The target is a sensor protein from Pseudomonadota, possibly a single domain of it.

Target sequence: MAHHHHHHMGTLEAQTQGPGSMSFRVIEREPRAQRVALQLVAIVKLTRTALLYSDPDLRRALLQDLESNEGVRVYPREKTDKFKLQPDESVNRLIEHDIRSRLGDDTVIAQSVNDIPGVWISFKIDDDDYWVALDRDQLDTVTG

Starting binder: SELEELKKENKKRIDEVYKRVPDKNKKKASNIVNEAKKLIDEMDDKKFIELLFRIALALLQKYLKKQ

Structure prediction before any mutation:
């Protein structure tokens, strides 16, 4: 295996602690990360279904209700959109892995799009690209 | 369990609303019902099950109209 070329090898987590504490932290993060991923995927899937099967004259009202009542915002995704990925941390890698396994490998998960912060997840209907955006505070209420 | 009873009750209420959908709208509404039920079954959080249920009802309400 080719070894990694980062000249800041110390950014890898060197642990001098006992293995029990390391194992315990991984266990706690995996079930919580899976829960968050499932919740985000469910919002995206139901939103996609709403777009796919709604008549055009109902679609605007449906999306307005989602935003007003549930804080679920939907935008067309443009090729010129600028997004920032989430920090490369173990919990985020687990969440993103689970999301992509359910929504597709080309799914983008971002902490901002066009400088608007949130939890942003891309999806497609045929050749049309979209974002679903949520406030980060909504995820805090579901971790309970 | 409490979660399984919540899922069962919310799916039953979705079905009750779906039965009132006019026949011309039933095909489109059935896709929403089936997706909502599948998603509810996958959740393990009471608050999120209730959120999906509210979204599903809001979507179905638009199909209860005759026009």

All structures and binding effects here are predicted by computation, not measured in a laboratory.

## Variant 1: Asn31 and Glu35

Q: The starting binder is the first template. In its second helix, Asn31 touches target Tyr53, and Glu35 touches target Leu46 and Thr49. How would you classify predicted binding with arginine in place of Asn31 and asparagine in place of Glu35?

A: Decreased, so the template stays. No reliable bound structure emerges, leaving the new contacts and each mutation's share unknown.

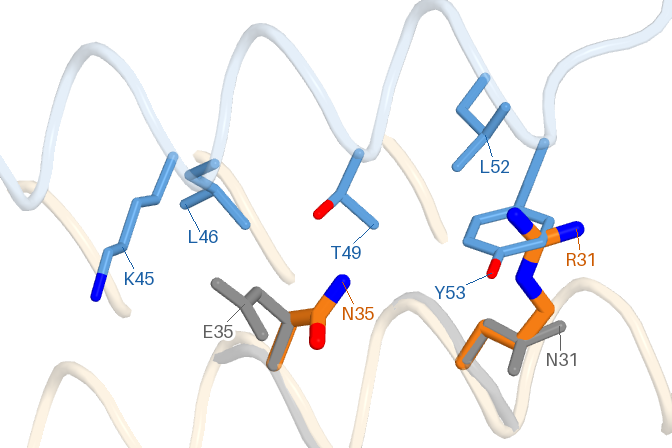
Arg31 and Asn35 overlaid on the template's pose near target Leu46, Thr49 and Tyr53, with old side chains gray, new ones orange and target residues blue. Each close-up shows one of several predicted models, with close polar atoms joined by dashes; the text goes by what most predictions agree on, which may be fewer bonds.

## Variant 2: Glu35 and Ile55

Q: Binder Ile55, in helix 3, lies against target Leu46, Leu66 and Glu70. Characterise the outcome of tryptophan in place of Ile55, with tyrosine in place of Glu35.

A: Predicted binding is severely impaired, and the variant is dropped. Its placement is uncertain, but either bulky ring might crowd the surface around target Leu46.

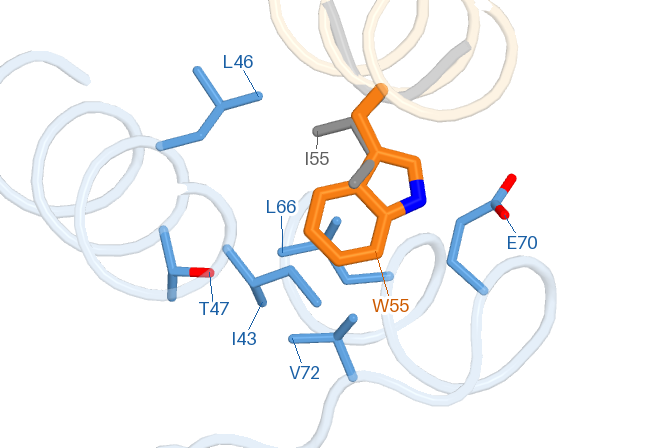
Trp55 overlaid on the template's pose near target Leu46, Leu66 and Glu70.

## Variant 3: Leu59 and Lys62

Q: In binder helix 3, Leu59 contacts target Leu46, Ala50 and Leu62, while Lys62 touches Ala61 and Leu62 and forms a salt bridge with Asp65. Does lysine in place of Leu59, with arginine in place of Lys62, weaken or strengthen binding?

A: It greatly weakens predicted binding and is discarded. No dependable pose results. Arginine preserves the charge at 62, so the likelier culprit is burying Lys59 among nonpolar side chains.

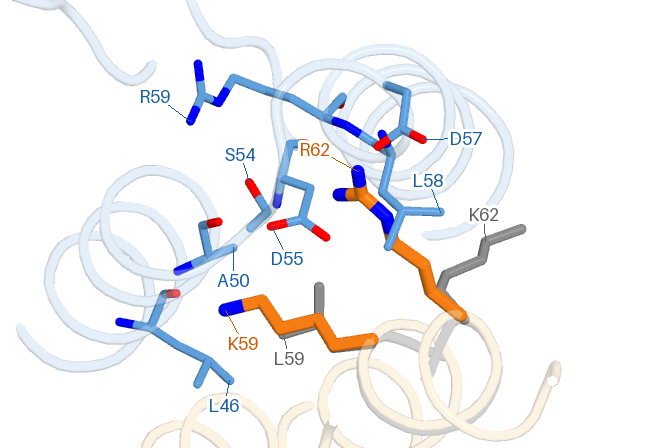
Lys59 and Arg62 overlaid on the template's pose near target Leu46, Ala50 and Leu58.

## Variant 4: Asn25 and Val33

Q: Neither Asn25 nor Val33, in binder helix 2, consistently touches the target. Would arginine in place of Asn25 and alanine in place of Val33 make the binder better?

A: Probably, yes: predicted binding improves, and this becomes the template. Neither new residue makes a lasting contact, but binder Ala36 now meets target Leu46. Both replacements favor helices and may help this one settle, though their effects cannot be separated.

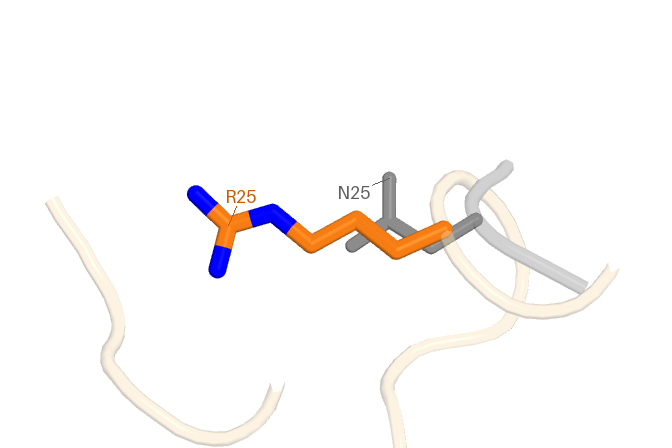
Arg25 in place of Asn25, with no target residue close enough to draw.

## Variant 5: Asn31 and Leu51

Q: Binder Asn31 touches target Tyr53, and Leu51, in helix 3, rests against target Glu70. Would threonine in place of Asn31 and glutamate in place of Leu51 hurt binding?

A: Yes, they are predicted to hurt, so neither is kept. Thr31 still touches Tyr53, and Glu51 hydrogen-bonds to target Gln39. Binder Phe48 trades target Ile43 for Arg35. Lost nonpolar packing or repulsion from Glu70 may outweigh the new bond.

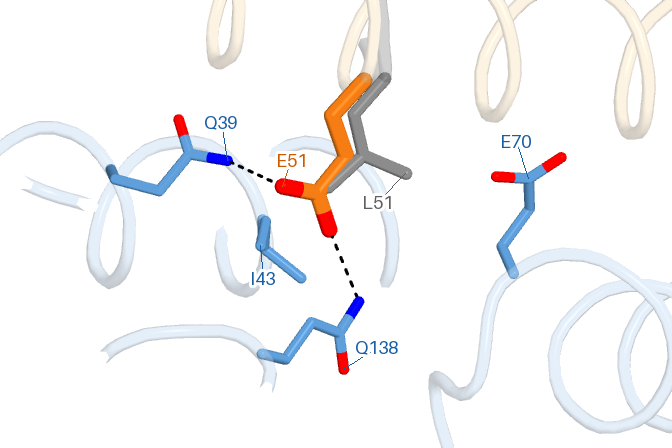
Glu51 in place of Leu51, near target Gln39, Ile43 and Glu70.

## Variant 6: Glu35 and Leu52

Q: Binder Leu52, in helix 3, covers target Ala42. Rate glutamate in place of Leu52, combined with asparagine in place of Glu35.

A: Very harmful to predicted binding, and not adopted. The pose is unresolved. Asn35 also appears in the milder loss of variant 1, suggesting that a charge against nonpolar Ala42 adds damage.

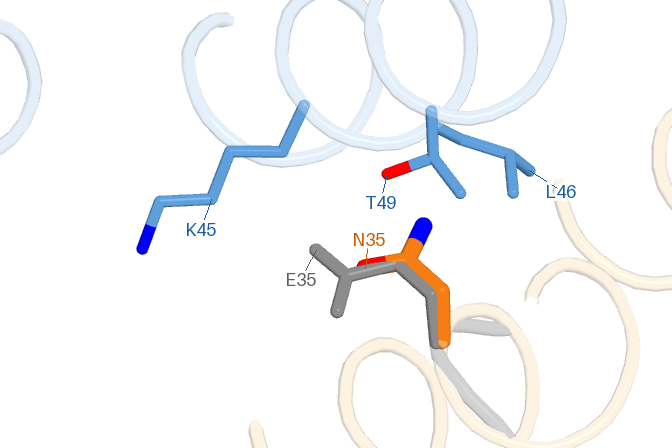
Asn35 overlaid on the template's pose near target Lys45, Leu46 and Thr49.

## Variant 7: Glu35

Q: Binder Glu35 lies against target Leu46 and Thr49. Classify the effect of phenylalanine in place of Glu35, by itself.

A: Predicted binding is sharply decreased, and the template stands. No trustworthy complex shows why. The ring may fit poorly, or glutamate's negative charge may matter beside target Lys45.

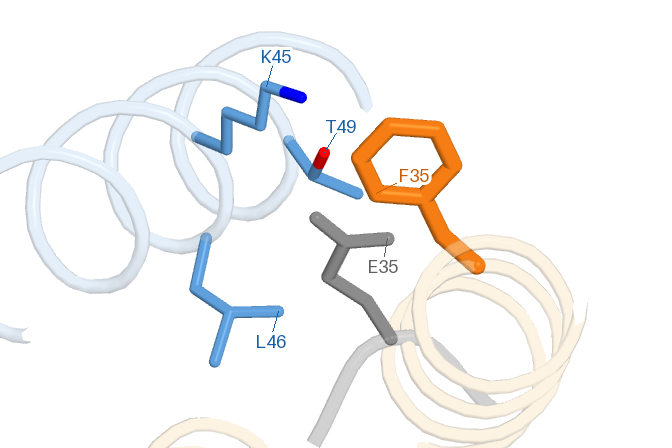
Phe35 in place of Glu35, near target Lys45, Leu46 and Thr49.

## Variant 8: Leu52 and Ala56

Q: In binder helix 3, Leu52 contacts target Ala42, and Ala56 grazes target Leu46. Characterise the outcome of lysine in place of Leu52 and isoleucine in place of Ala56.

A: Predicted binding is badly impaired, so both are dropped. The binder cannot be placed reliably. Position 52 may dislike either charge, though Ile56 could also be too large.

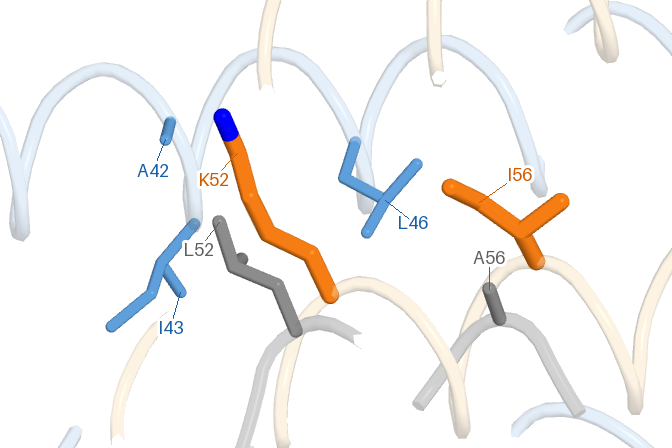
Lys52 and Ile56 near target Ala42, Ile43 and Leu46.

## Variant 9: Lys47 and Phe48

Q: Early in binder helix 3, Lys47 has no regular target partner, while Phe48 contacts target Gln39 and Ile43. Does tyrosine in place of both Lys47 and Phe48 weaken or strengthen binding?

A: Neither; predicted binding is about steady, and the template remains. Tyr48 keeps the old contacts, and both tyrosines reach target Val142. Binder Arg54 gains packing on target Glu70, while Leu59 loses target Leu66. Retaining a ring at 48 probably preserves the fit.

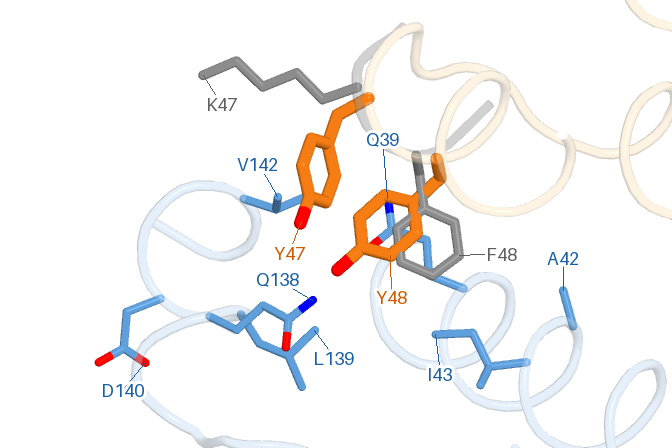
Tyr47 and Tyr48 near target Gln39, Ile43 and Val142.

## Variant 10: Glu35 and Asp44

Q: Binder Asp44, in the loop between helices 2 and 3, touches target Arg35. Would leucine in place of Asp44, with arginine in place of binder Glu35, make the binder better?

A: Probably not; predicted binding is worse, and the variant is set aside. Binder Arg35 keeps target Leu46 and Thr49 but brings positive charge near Lys45. Leu44 swaps target Arg35 for Leu38. Both mutations plausibly spoil charge matching.

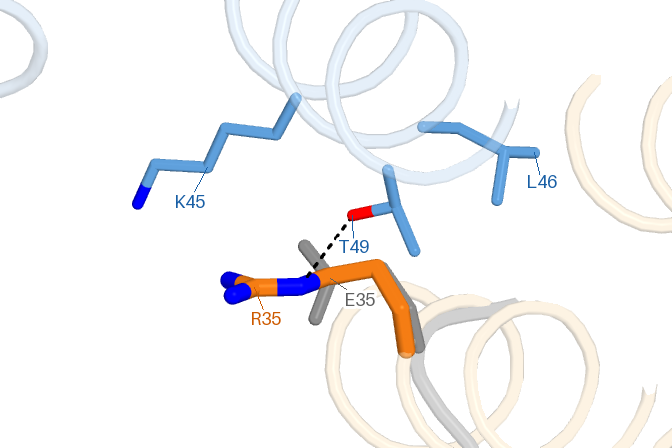
Binder Arg35 in place of Glu35, near target Lys45, Leu46 and Thr49.

## Variant 11: Glu35

Q: Would lysine in place of binder Glu35, the residue against target Leu46 and Thr49, hurt binding?

A: Yes, it is predicted to hurt greatly, so glutamate stays. Lys35 keeps both contacts and also presses against target Lys45. Every replacement tried here removes the negative charge, which suggests that this charge matters beside Lys45.

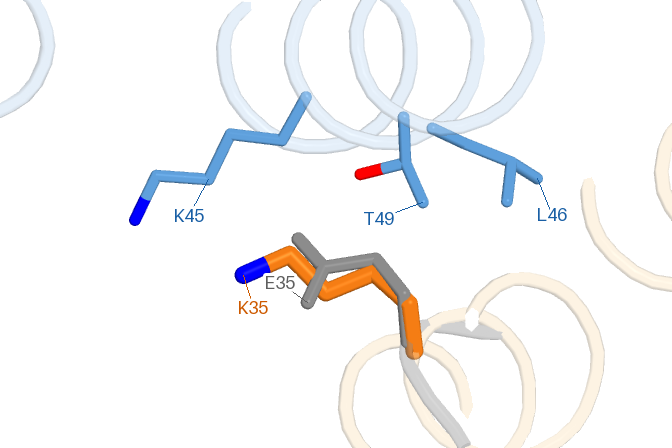
Lys35 in place of Glu35, near target Lys45, Leu46 and Thr49.

## Variant 12: Asn31

Q: Binder Asn31 touches target Tyr53. Rate histidine in place of Asn31.

A: Highly beneficial to predicted binding, and this becomes the template. His31 still contacts Tyr53, perhaps more effectively with its aromatic ring than asparagine, threonine or arginine can. Binder Lys28 also gains packing on target Asp55, and Asp44 forms a salt bridge with target Arg35.

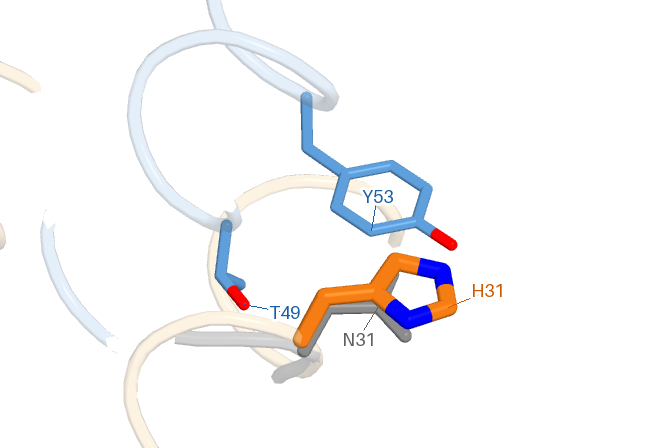
His31 in place of Asn31, near target Thr49 and Tyr53.

## Variant 13: Arg54

Q: Binder Arg54, in helix 3, forms a salt bridge with target Glu70. Classify the effect of tyrosine in place of Arg54.

A: Predicted binding is greatly decreased, so arginine stays. Tyr54 only brushes Glu70, and packing is lost between binder Lys28 and target Asp55 and between Leu51 and target Val142. The charge pair probably helps anchor the binder.

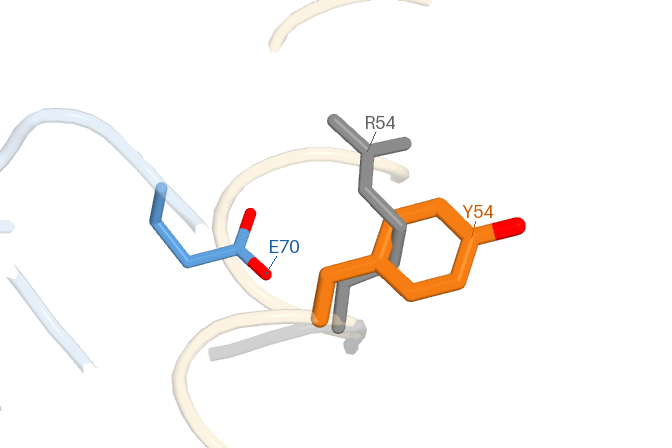
Tyr54 in place of Arg54, near target Glu70.

## Variant 14: Lys46 and Phe48

Q: In binder helix 3, Lys46 makes no consistent target contact, while Phe48 now spans target Gln39, Ile43 and Val142. Characterise the outcome of alanine in place of Lys46 and valine in place of Phe48.

A: Predicted binding is impaired, and neither is retained. Ala46 stays clear of the target, and Val48 reaches only Gln39, although binder Asp45 gains target Arg35. Valine is probably too small for a patch that phenylalanine and tyrosine both cover.

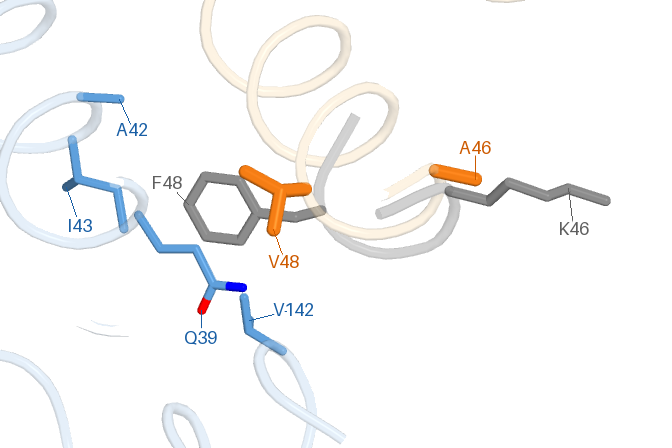
Ala46 and Val48 shown with target Gln39, Ile43 and Val142.

## Variant 15: Ile32 and Lys47

Q: Binder Ile32, in helix 2, rests on target Ala50, and Lys47 now skims target Thr141 and Val142. Does threonine in place of Ile32, with tyrosine in place of Lys47, weaken or strengthen binding?

A: It strongly weakens predicted binding and is dropped. Thr32 merely grazes target Leu46, Thr49 and Ala50, and Tyr47 brushes Gln138. Binder Arg25 and Tyr63 lose target Leu58, and Leu51 loses Val142. Since variant 9 tolerates Tyr47, the smaller, more polar Thr32 is the likelier cause.

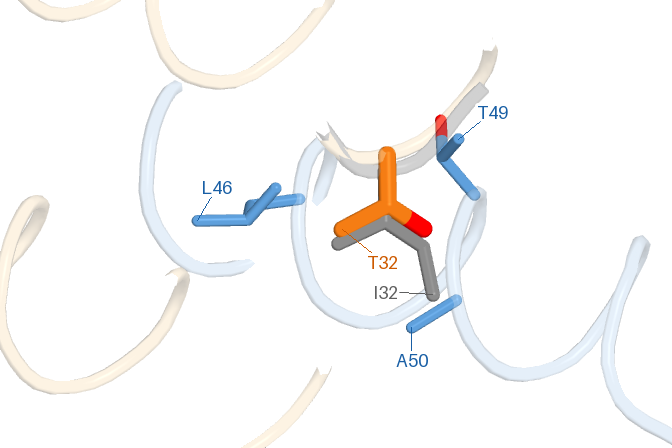
Thr32 in place of Ile32, near target Leu46, Thr49 and Ala50.

## Variant 16: Lys12

Q: Binder Lys12, in helix 1, has no stable contact with the target. Would arginine in place of Lys12 make the binder better?

A: Probably not; predicted binding looks unchanged, and the template stays. Arg12 is also off the interface and keeps the charge, which likely explains the result. Binder Lys28 loses its packing on target Asp55 without evident cost.

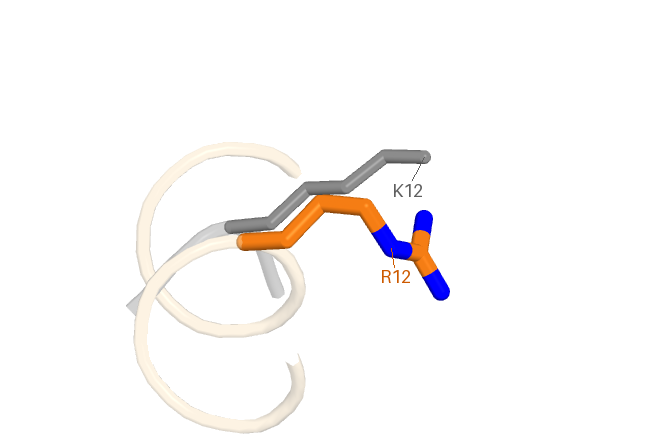
Arg12 in place of Lys12, with no target residue close enough to draw.

## What the target wants

The best design is variant 12, which carries Arg25, His31 and Ala33. It has a confidently modelled interface and is predicted to bind far better than the starting binder.

Final binder: SELEELKKENKKRIDEVYKRVPDKRKKKASHIANEAKKLIDEMDDKKFIELLFRIALALLQKYLKKQ

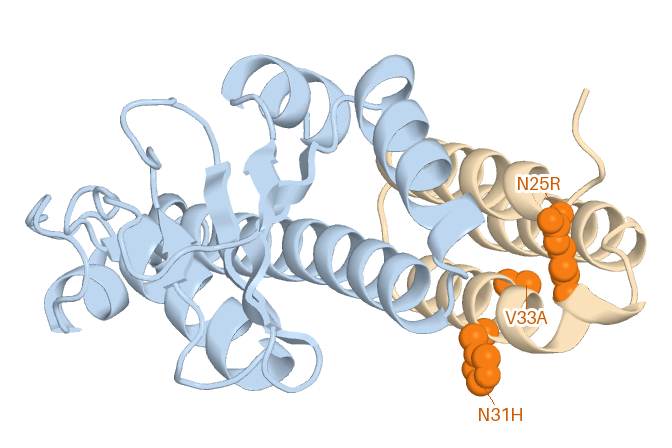
The final complex, with the target pale blue, the binder pale orange and side chains that differ from the start as orange spheres.

The predictions favor a nonpolar centre, with binder Ile32, Ala36, Leu39, Leu52, Ile55 and Leu59 covering target Ala42, Leu46, Ala50, Leu62 and Leu66. They favor rings on either side: histidine at 31 against target Tyr53, and phenylalanine or tyrosine at 48 over target Gln39, Ile43 and Val142.

Around this centre they favor matched charges, especially binder Glu35 near target Lys45 and Arg54 against target Glu70. Binder Lys28, Asp44 and Lys62 also pair with target Asp55, Arg35 and Asp65, respectively, though none is tested alone.

The clearest changes to avoid are replacing Glu35 with a positive or aromatic residue and removing the charge at 54. Evidence from paired mutations also argues against charges at 51, 52 or 59, smaller side chains at 32 or 48, and extra bulk at 55 or 56.